Mutations in an antibody Fv against ribosomal protein eL31

The target was archaeal large ribosomal subunit protein eL31: MSEKSEEKIVLEREYTIPLRKVYFLQRTKRAPRAIRLIRKFIQRHLKVKEVKIDEKLNEYIWSRGIEKPPRRVRVRVVKTEDNIAKVTLASEEKR

The starting Fv, numbered sequentially along each chain, was: VH: EVQLVQSGAEVKKPGASVKVSCKASGYTRTVISFHWVRQAPGQGLEWIGGIDTYDKKPKYRRKFQGRVTMTADTSTSTVYMELSSLRSEDTAVYYCTRLAYRGSYYIMLYWGQGTLVTVSS VL: DVQVTQSPSSLSASVGDRVTITCRSSQSISPYSAGNYLSWYLHKPGKAPQLLIYGDSNRFSGVPDRFSGSGSGTDFTLTISSLQPEDFATYYCLQHESSTSTFGQGTKVEIK

This is the structural model for those sequences.
């Protein structure tokens, strides 16, 4: 019961990821591109092939609509023994 | 299986310090967070602070800032909590707890047996 | 520090009753769980605290369906839909924020 309910974490990091560049895109492409930028950033920094974006982080990125993602985001990332990165929102930036 | 074994009961006089240890077994290379919680007689649970073994940077409840020190020794899988300038109000059972990661949340899943600290004149 | 106010401090109820315990946080909990979420624990004398509900409303493995958690922002509720004899215990909410934690003061549930 105990350890089977626990994910085994080999690494935990926090990052602030700049997302401002999505604002150079057409408005309807901004929030999806913000998610892609987060994924690519984590893939590069942790050298993982699979990045799972937490559902609530996705909701946060979309929270002001497709055209107005946050200009930066602070995330917490854990890497599992299975070489999977799981990304969650670490804090809401006060802006 | 994860087990947390704490050091034994202590009796202290006001003004002294106490250092409680918590030895963990059943794992070696996962990122681990340990927290300390106490319960004084007739009172509820009170969080004191916590420390992660990967960066060893503790966080304390403001009430205890300046009186508490938490350290971790990864070579022995042991964490310590030291509380100084003891008062009678610090009489309590002190628990260590190891947080587990589940579904994007940390939970207090594993608990030590508790260490009674009695502060009396 | 975040303050968490739990109510009531104690209650007496009969087997089969619906019991509601509330927690109010001095700091709003993000709907996006930005390192900030609330959990519920049960504590019986002589035993370690037991997790019931974590991260808003997720029931931990093996916890009976009669336990449910709800709420958002500053107000959170633990509900026991039909109180059982084994539910005699003290219940705590716990707010986790940025590697710190704050317990409510507890609610002692007595079976009458």

All structures and binding outcomes here were predictions, with no experimental measurements behind them.

1. Summary for heavy-chain p.Tyr106Trp with light-chain p.Ser30Asp and p.Ala34Lys: a neutral change in predicted binding. Trp106 kept the hydrogen bond to target Glu12 and added packing against target Ile9. Lys34 formed a salt bridge with target Asp54, but Asp30 replaced a hydrogen bond to target Glu92 with a close approach of like charges. Gains and losses may have cancelled, and the starting design remained the parent sequence.

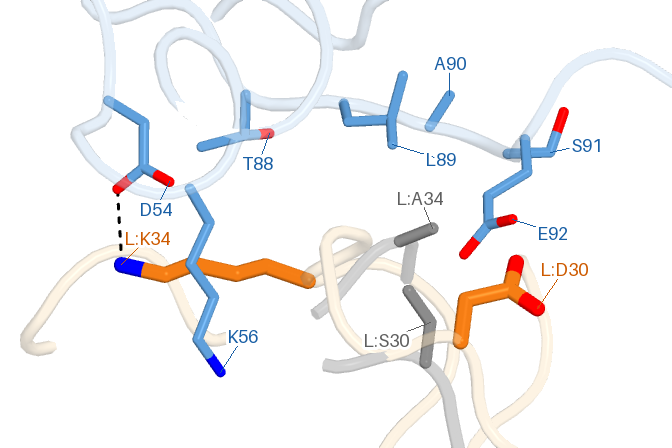
Light-chain p.Ala34Lys and p.Ser30Asp near target Asp54 and Glu92, with old side chains gray, new ones orange and target residues blue. Each close-up shows one of several predicted models, with close polar atoms joined by dashes; the discussion ignores those that don't recur across predictions.

2. In this binder, heavy-chain p.Tyr101Trp and p.Tyr105Asn with light-chain p.Ser33Tyr greatly reduced predicted binding. Tyr101 had rested against target Glu7, Ile9 and Val78, while Tyr105 and Ser33 had hydrogen-bonded to target Lys56. The variant could not be placed reliably, and no single mutation could be blamed. All were dropped.

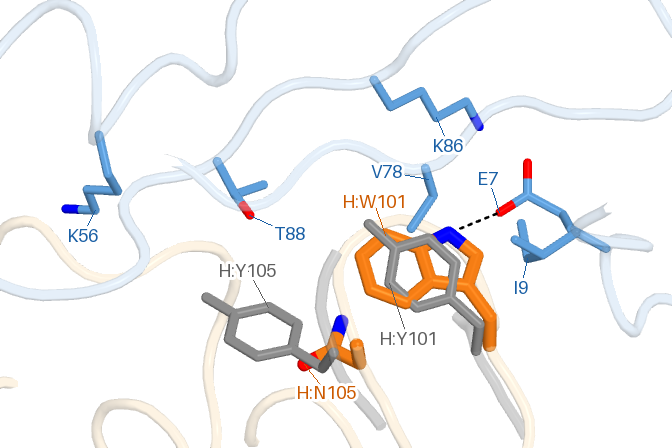
Heavy-chain p.Tyr101Trp and p.Tyr105Asn with target Glu7, Ile9, Lys56 and Val78.

3. Binding-wise, the light-chain p.Gly35Val variant was predicted to be essentially unchanged. Glycine's backbone hydrogen bond with target Leu89 gave way to valine packing against target Arg76 and Ala90, and neighbouring light-chain Ala34 shifted from target Leu89 and Ser91 to Thr88. This looked like an even trade, and the parent sequence stood.

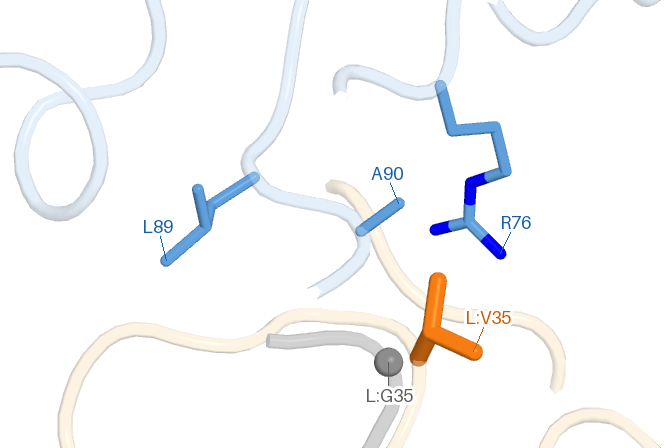
Light-chain p.Gly35Val with target Arg76, Leu89 and Ala90.

4. Summary for heavy-chain p.Tyr54His, p.Tyr101Leu and p.Tyr106Asn: a large predicted setback. Tyr54 had only grazed target Glu12, whereas Tyr106 had packed against it and hydrogen-bonded to it. No dependable complex emerged, and the set was discarded. As in round 2, Tyr101 had been replaced, suggesting that its fit against target Ile9 and Val78 mattered, though neither round isolated it.

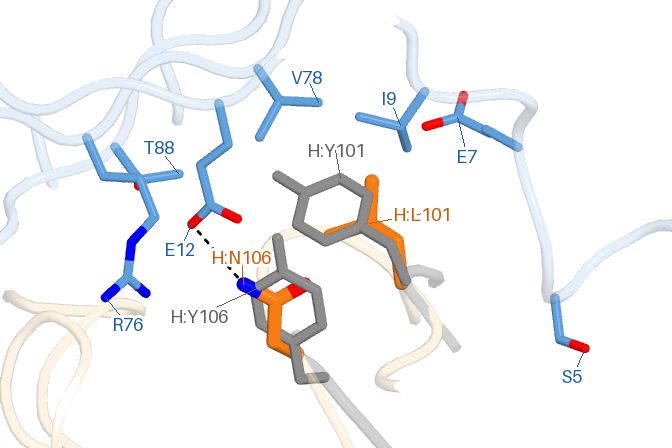
Heavy-chain p.Tyr101Leu and p.Tyr106Asn with target Glu7, Ile9, Glu12 and Val78.

5. In this binder, light-chain p.Ala34Pro sharply reduced predicted binding. Alanine had lain against target Leu89 and Ser91; with proline, the binding geometry was uncertain. Proline restricts the backbone and lacks an amide hydrogen, so it may have disturbed how CDR-L1 met the target. Alanine stayed.

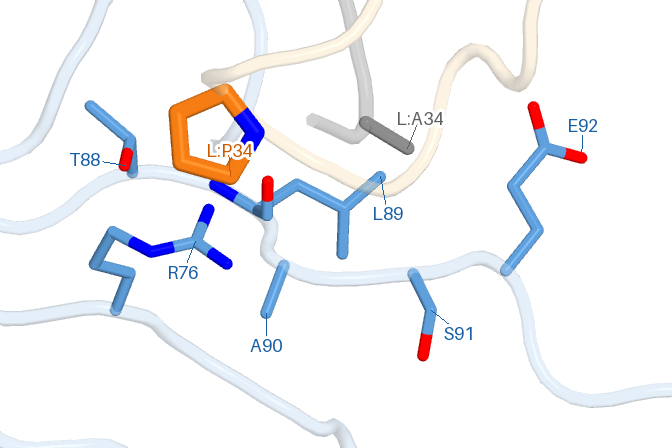
Light-chain p.Ala34Pro, overlaid on the parent's pose, with target Thr88, Leu89 and Ser91.

6. Binding-wise, the heavy-chain p.Arg29Tyr variant was about unchanged in the prediction. Arginine had scarcely reached target Ile9 and Val10. The new tyrosine and heavy-chain Tyr27 both settled against target Lys8, while heavy-chain Val2 lost touch with target Glu3. The extra packing brought no evident benefit, and the mutation was left out.

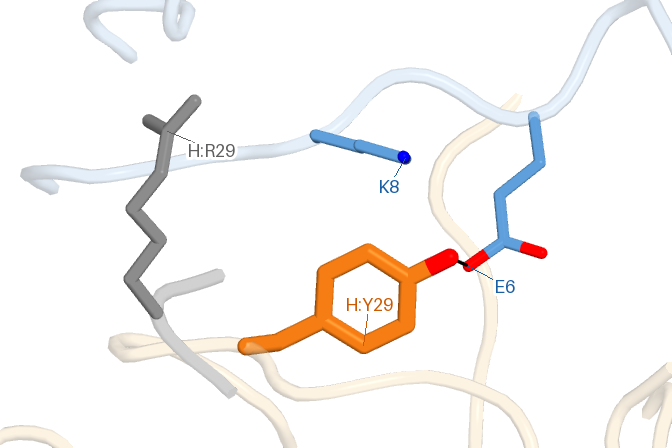
Heavy-chain p.Arg29Tyr with target Glu6 and Lys8, the parent overlaid on the new pose.

7. Summary for heavy-chain p.Arg102Tyr: a predicted improvement. Arginine at this CDR-H3 position had simply leaned on target Ser5. Tyrosine kept that contact, packed against target Lys4 and hydrogen-bonded to its backbone. A neutral ring with a hydroxyl plausibly suited this lysine-bearing stretch better than a flexible, positive side chain. The mutation entered the parent sequence.

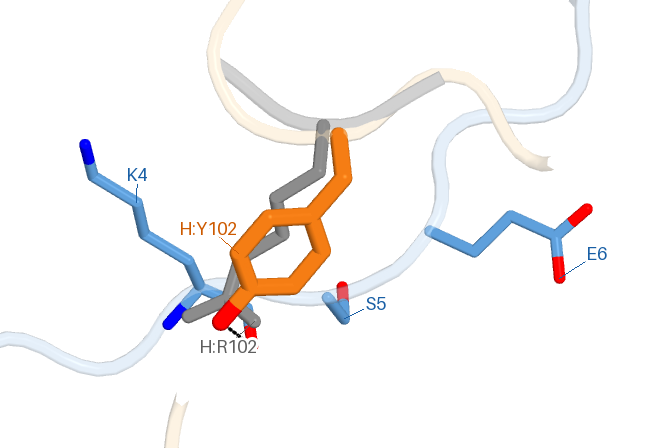
Heavy-chain p.Arg102Tyr with target Lys4, Ser5 and Glu6.

8. In this binder, heavy-chain p.Asp52Lys boosted predicted binding. The CDR-H2 aspartate had made no consistent contact, whereas lysine formed a salt bridge with target Glu12. Heavy-chain Tyr110 also gained packing against target Glu6. Longer reach and a charge complementary to Glu12 probably explained the gain, and Lys52 was carried forward.

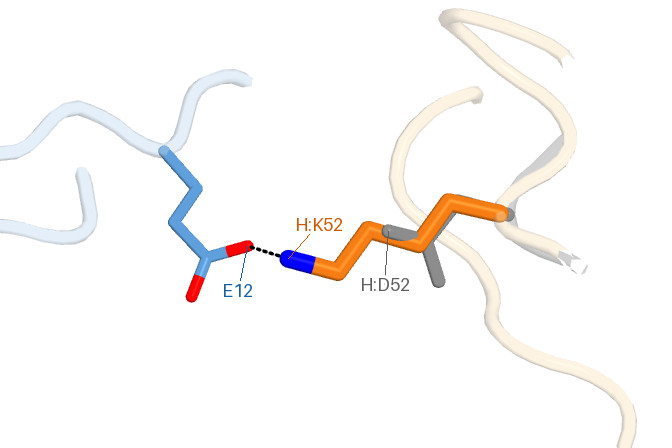
Heavy-chain p.Asp52Lys with target Glu12.

9. Binding-wise, the variant with heavy-chain p.Lys52Asn and light-chain p.Pro31Gln and p.Tyr32Lys was predicted to be severely impaired. Asn52 lost the salt bridge to target Glu12, and position 31 remained marginal. Tyr32 had covered Glu59, Tyr60 and Ser63 on a target helix, but Lys32 merely brushed target Leu89 and Glu92. Heavy-chain Ser104 and Tyr105 also lost their hydrogen bonds to target Asp54 and Lys56. Both the missing bridge and the missing ring could have contributed. The parent sequence was retained.

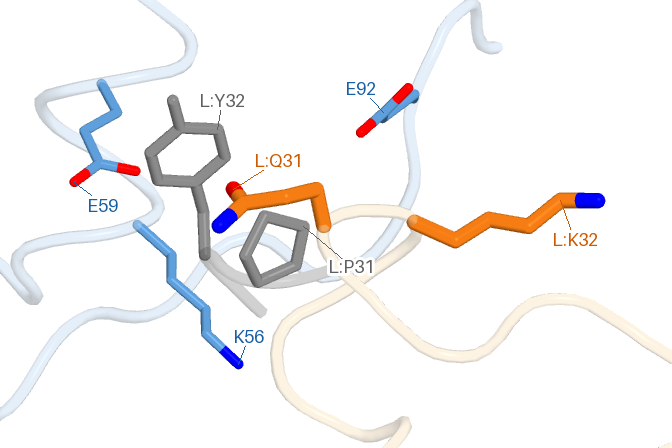
Light-chain p.Tyr32Lys and p.Pro31Gln with target Lys56, Glu59 and Glu92, the parent overlaid on the new pose.

10. Summary for heavy-chain p.Val31Tyr: a neutral change in modelled binding. Valine had touched target Ile9, Val10 and Leu11. Tyrosine gave up the Leu11 contact and made a backbone hydrogen bond with Ile9, as valine had in the starting design. Such a bond needs no particular side chain, which may explain the tolerance. Valine stayed.

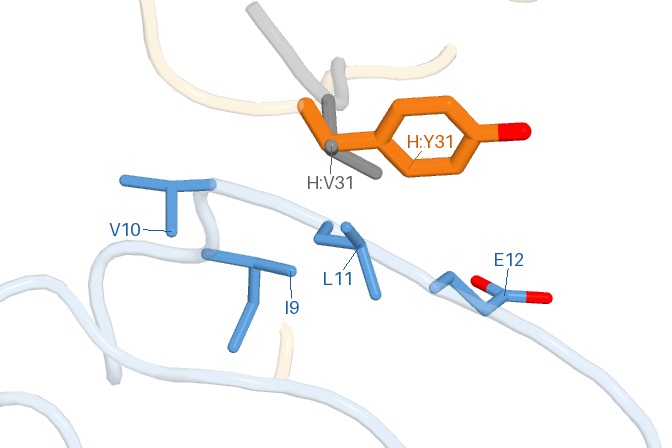
Heavy-chain p.Val31Tyr with target Ile9, Val10 and Leu11.

11. In this binder, heavy-chain p.Tyr106Trp with light-chain p.Ser33Leu and p.Gly35Asp boosted predicted binding. Trp106 kept the hydrogen bond to target Glu12 and exchanged packing on target Arg76 for Ile9. Ser33 had hydrogen-bonded to the backbone of target Leu89 and Ala90; leucine instead packed along target Leu89, Ala90 and Ser91. Gly35 had by then made only glancing contact, whereas aspartate, a good acceptor, hydrogen-bonded to the backbone and side chain of target Ser91. Light-chain Ser30 lost its hold on target Glu92. Trp106 had also appeared in neutral round 1, but no mutation was isolated, so the credit was shared. All three joined the parent sequence.

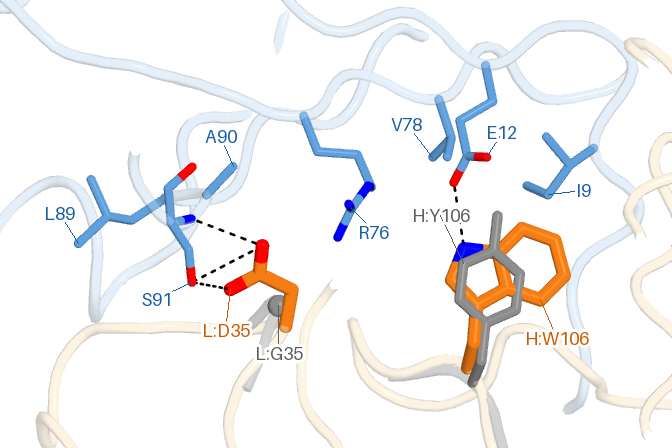
Heavy-chain p.Tyr106Trp and light-chain p.Gly35Asp with target Ile9, Glu12, Ala90 and Ser91.

12. Binding-wise, the heavy-chain p.Arg29Ser variant was computed to be roughly unchanged. Arginine had only skimmed target Val10. Serine hydrogen-bonded to the backbone of target Ile9, and heavy-chain Thr30 to that of Val10. The contacts did not explain the lack of gain, and the mutation was not adopted.

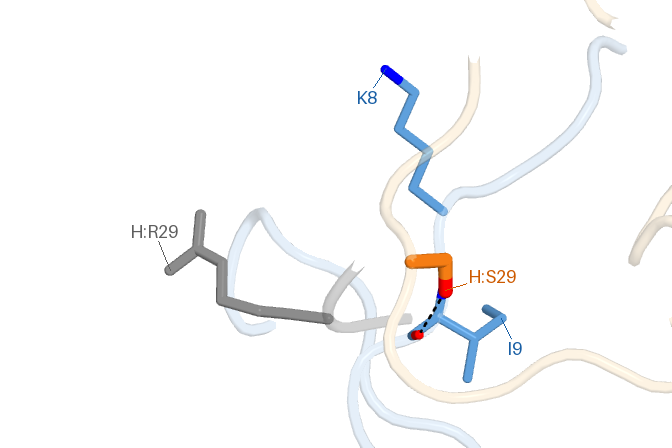
Heavy-chain p.Arg29Ser with target Lys8 and Ile9, the parent overlaid on the new pose.

13. Summary for heavy-chain p.Val31Tyr on the updated parent sequence: again a neutral prediction. Both residues made the backbone hydrogen bond with target Ile9, but tyrosine packed only against target Val10 and Leu11, while valine also covered Ile9. The larger ring apparently offered no advantage, and valine remained.

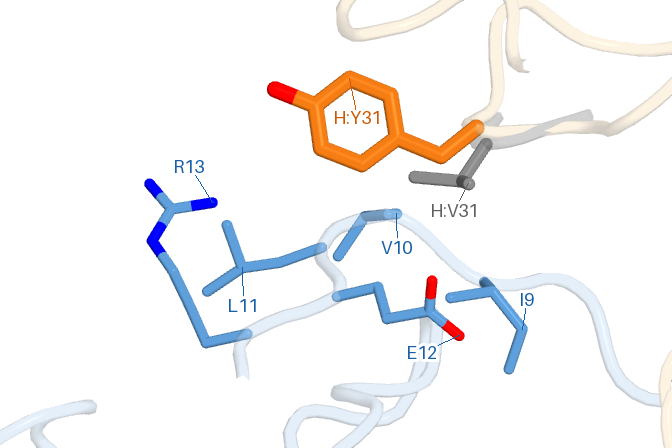
Heavy-chain p.Val31Tyr with target Ile9 through Arg13.

14. In this binder, heavy-chain p.Leu109Ile and p.Tyr110Phe with light-chain p.Leu33Thr did not appreciably alter predicted binding. Position 109 lost a faint contact with target Glu6, and Phe110, lacking a hydroxyl, lost the hydrogen bond to it. Thr33 kept packing on target Leu89 but not on Ala90 or Ser91. These contacts seemed dispensable, perhaps because others held the same stretches of the target. The parent sequence stood.

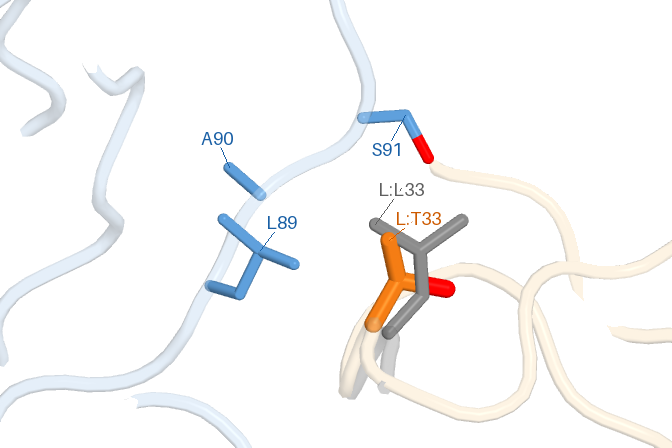
Light-chain p.Leu33Thr with target Leu89, Ala90 and Ser91.

15. Binding-wise, the light-chain p.Ala34Pro variant of the current parent sequence was predicted to be impaired. Proline kept alanine's packing against target Thr88 but lost the backbone hydrogen bond with target Leu89, consistent with its missing amide hydrogen. Light-chain Asp35 lost contact with target Ala90 and its bond to the Ser91 backbone, and light-chain Tyr32 came away from target Ser63. The disturbance appeared to spread along the loop, and the mutation was rejected.

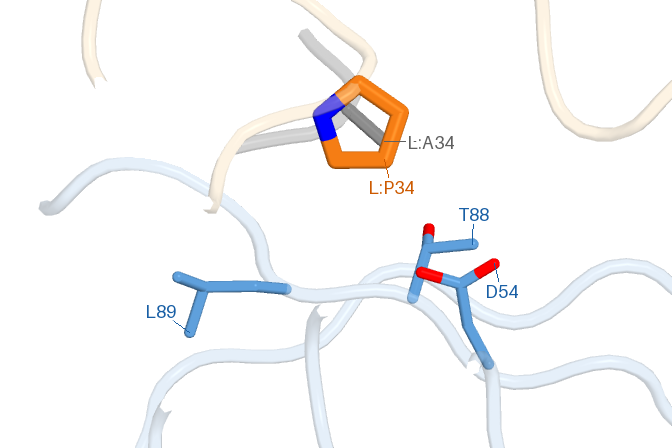
Light-chain p.Ala34Pro with target Asp54, Thr88 and Leu89.

The best design came from round 11 and carried heavy-chain p.Asp52Lys, p.Arg102Tyr and p.Tyr106Trp with light-chain p.Ser33Leu and p.Gly35Asp. Its interface was confidently modelled, and its predicted binding was far better than that of the starting Fv. Its sequence was: VH: EVQLVQSGAEVKKPGASVKVSCKASGYTRTVISFHWVRQAPGQGLEWIGGIKTYDKKPKYRRKFQGRVTMTADTSTSTVYMELSSLRSEDTAVYYCTRLAYYGSYWIMLYWGQGTLVTVSS VL: DVQVTQSPSSLSASVGDRVTITCRSSQSISPYLADNYLSWYLHKPGKAPQLLIYGDSNRFSGVPDRFSGSGSGTDFTLTISSLQPEDFATYYCLQHESSTSTFGQGTKVEIK

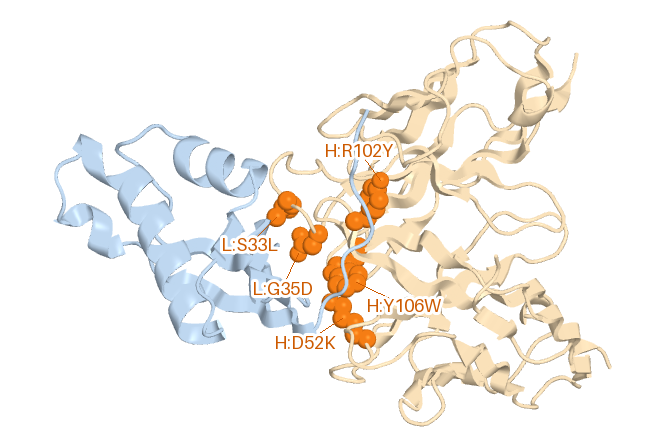
The whole final complex, with the target pale blue, the binder pale orange and side chains that differ from the start as orange spheres.

Overall, the predictions favored a heavy chain running along target Lys4 to Glu12. The clearest preferences were for tyrosine at heavy-chain 102, against target Lys4 and Ser5, and a positive lysine at heavy-chain 52, facing target Glu12. They also appeared to favor keeping heavy-chain Tyr101 against target Ile9 and Val78, an aromatic hydrogen-bond donor at heavy-chain 106, and heavy-chain Tyr105 beside target Lys56, although these positions changed only in combinations. The salt bridge from heavy-chain Arg98 to target Glu6 persisted but was never tested.

In the light chain, the favored loop had tyrosine at 32 against the target helix and a backbone at 34 able to bond with target Leu89. Leucine at 33 and aspartate at 35, facing target Leu89 to Ser91, were favored as part of a set, though threonine at 33 was tolerated in another. The substitutions tried at heavy-chain 29 and 31 made little difference. The predictions argued against proline at light-chain 34, and against combinations that replaced heavy-chain Tyr101 or removed heavy-chain Lys52 together with light-chain Tyr32.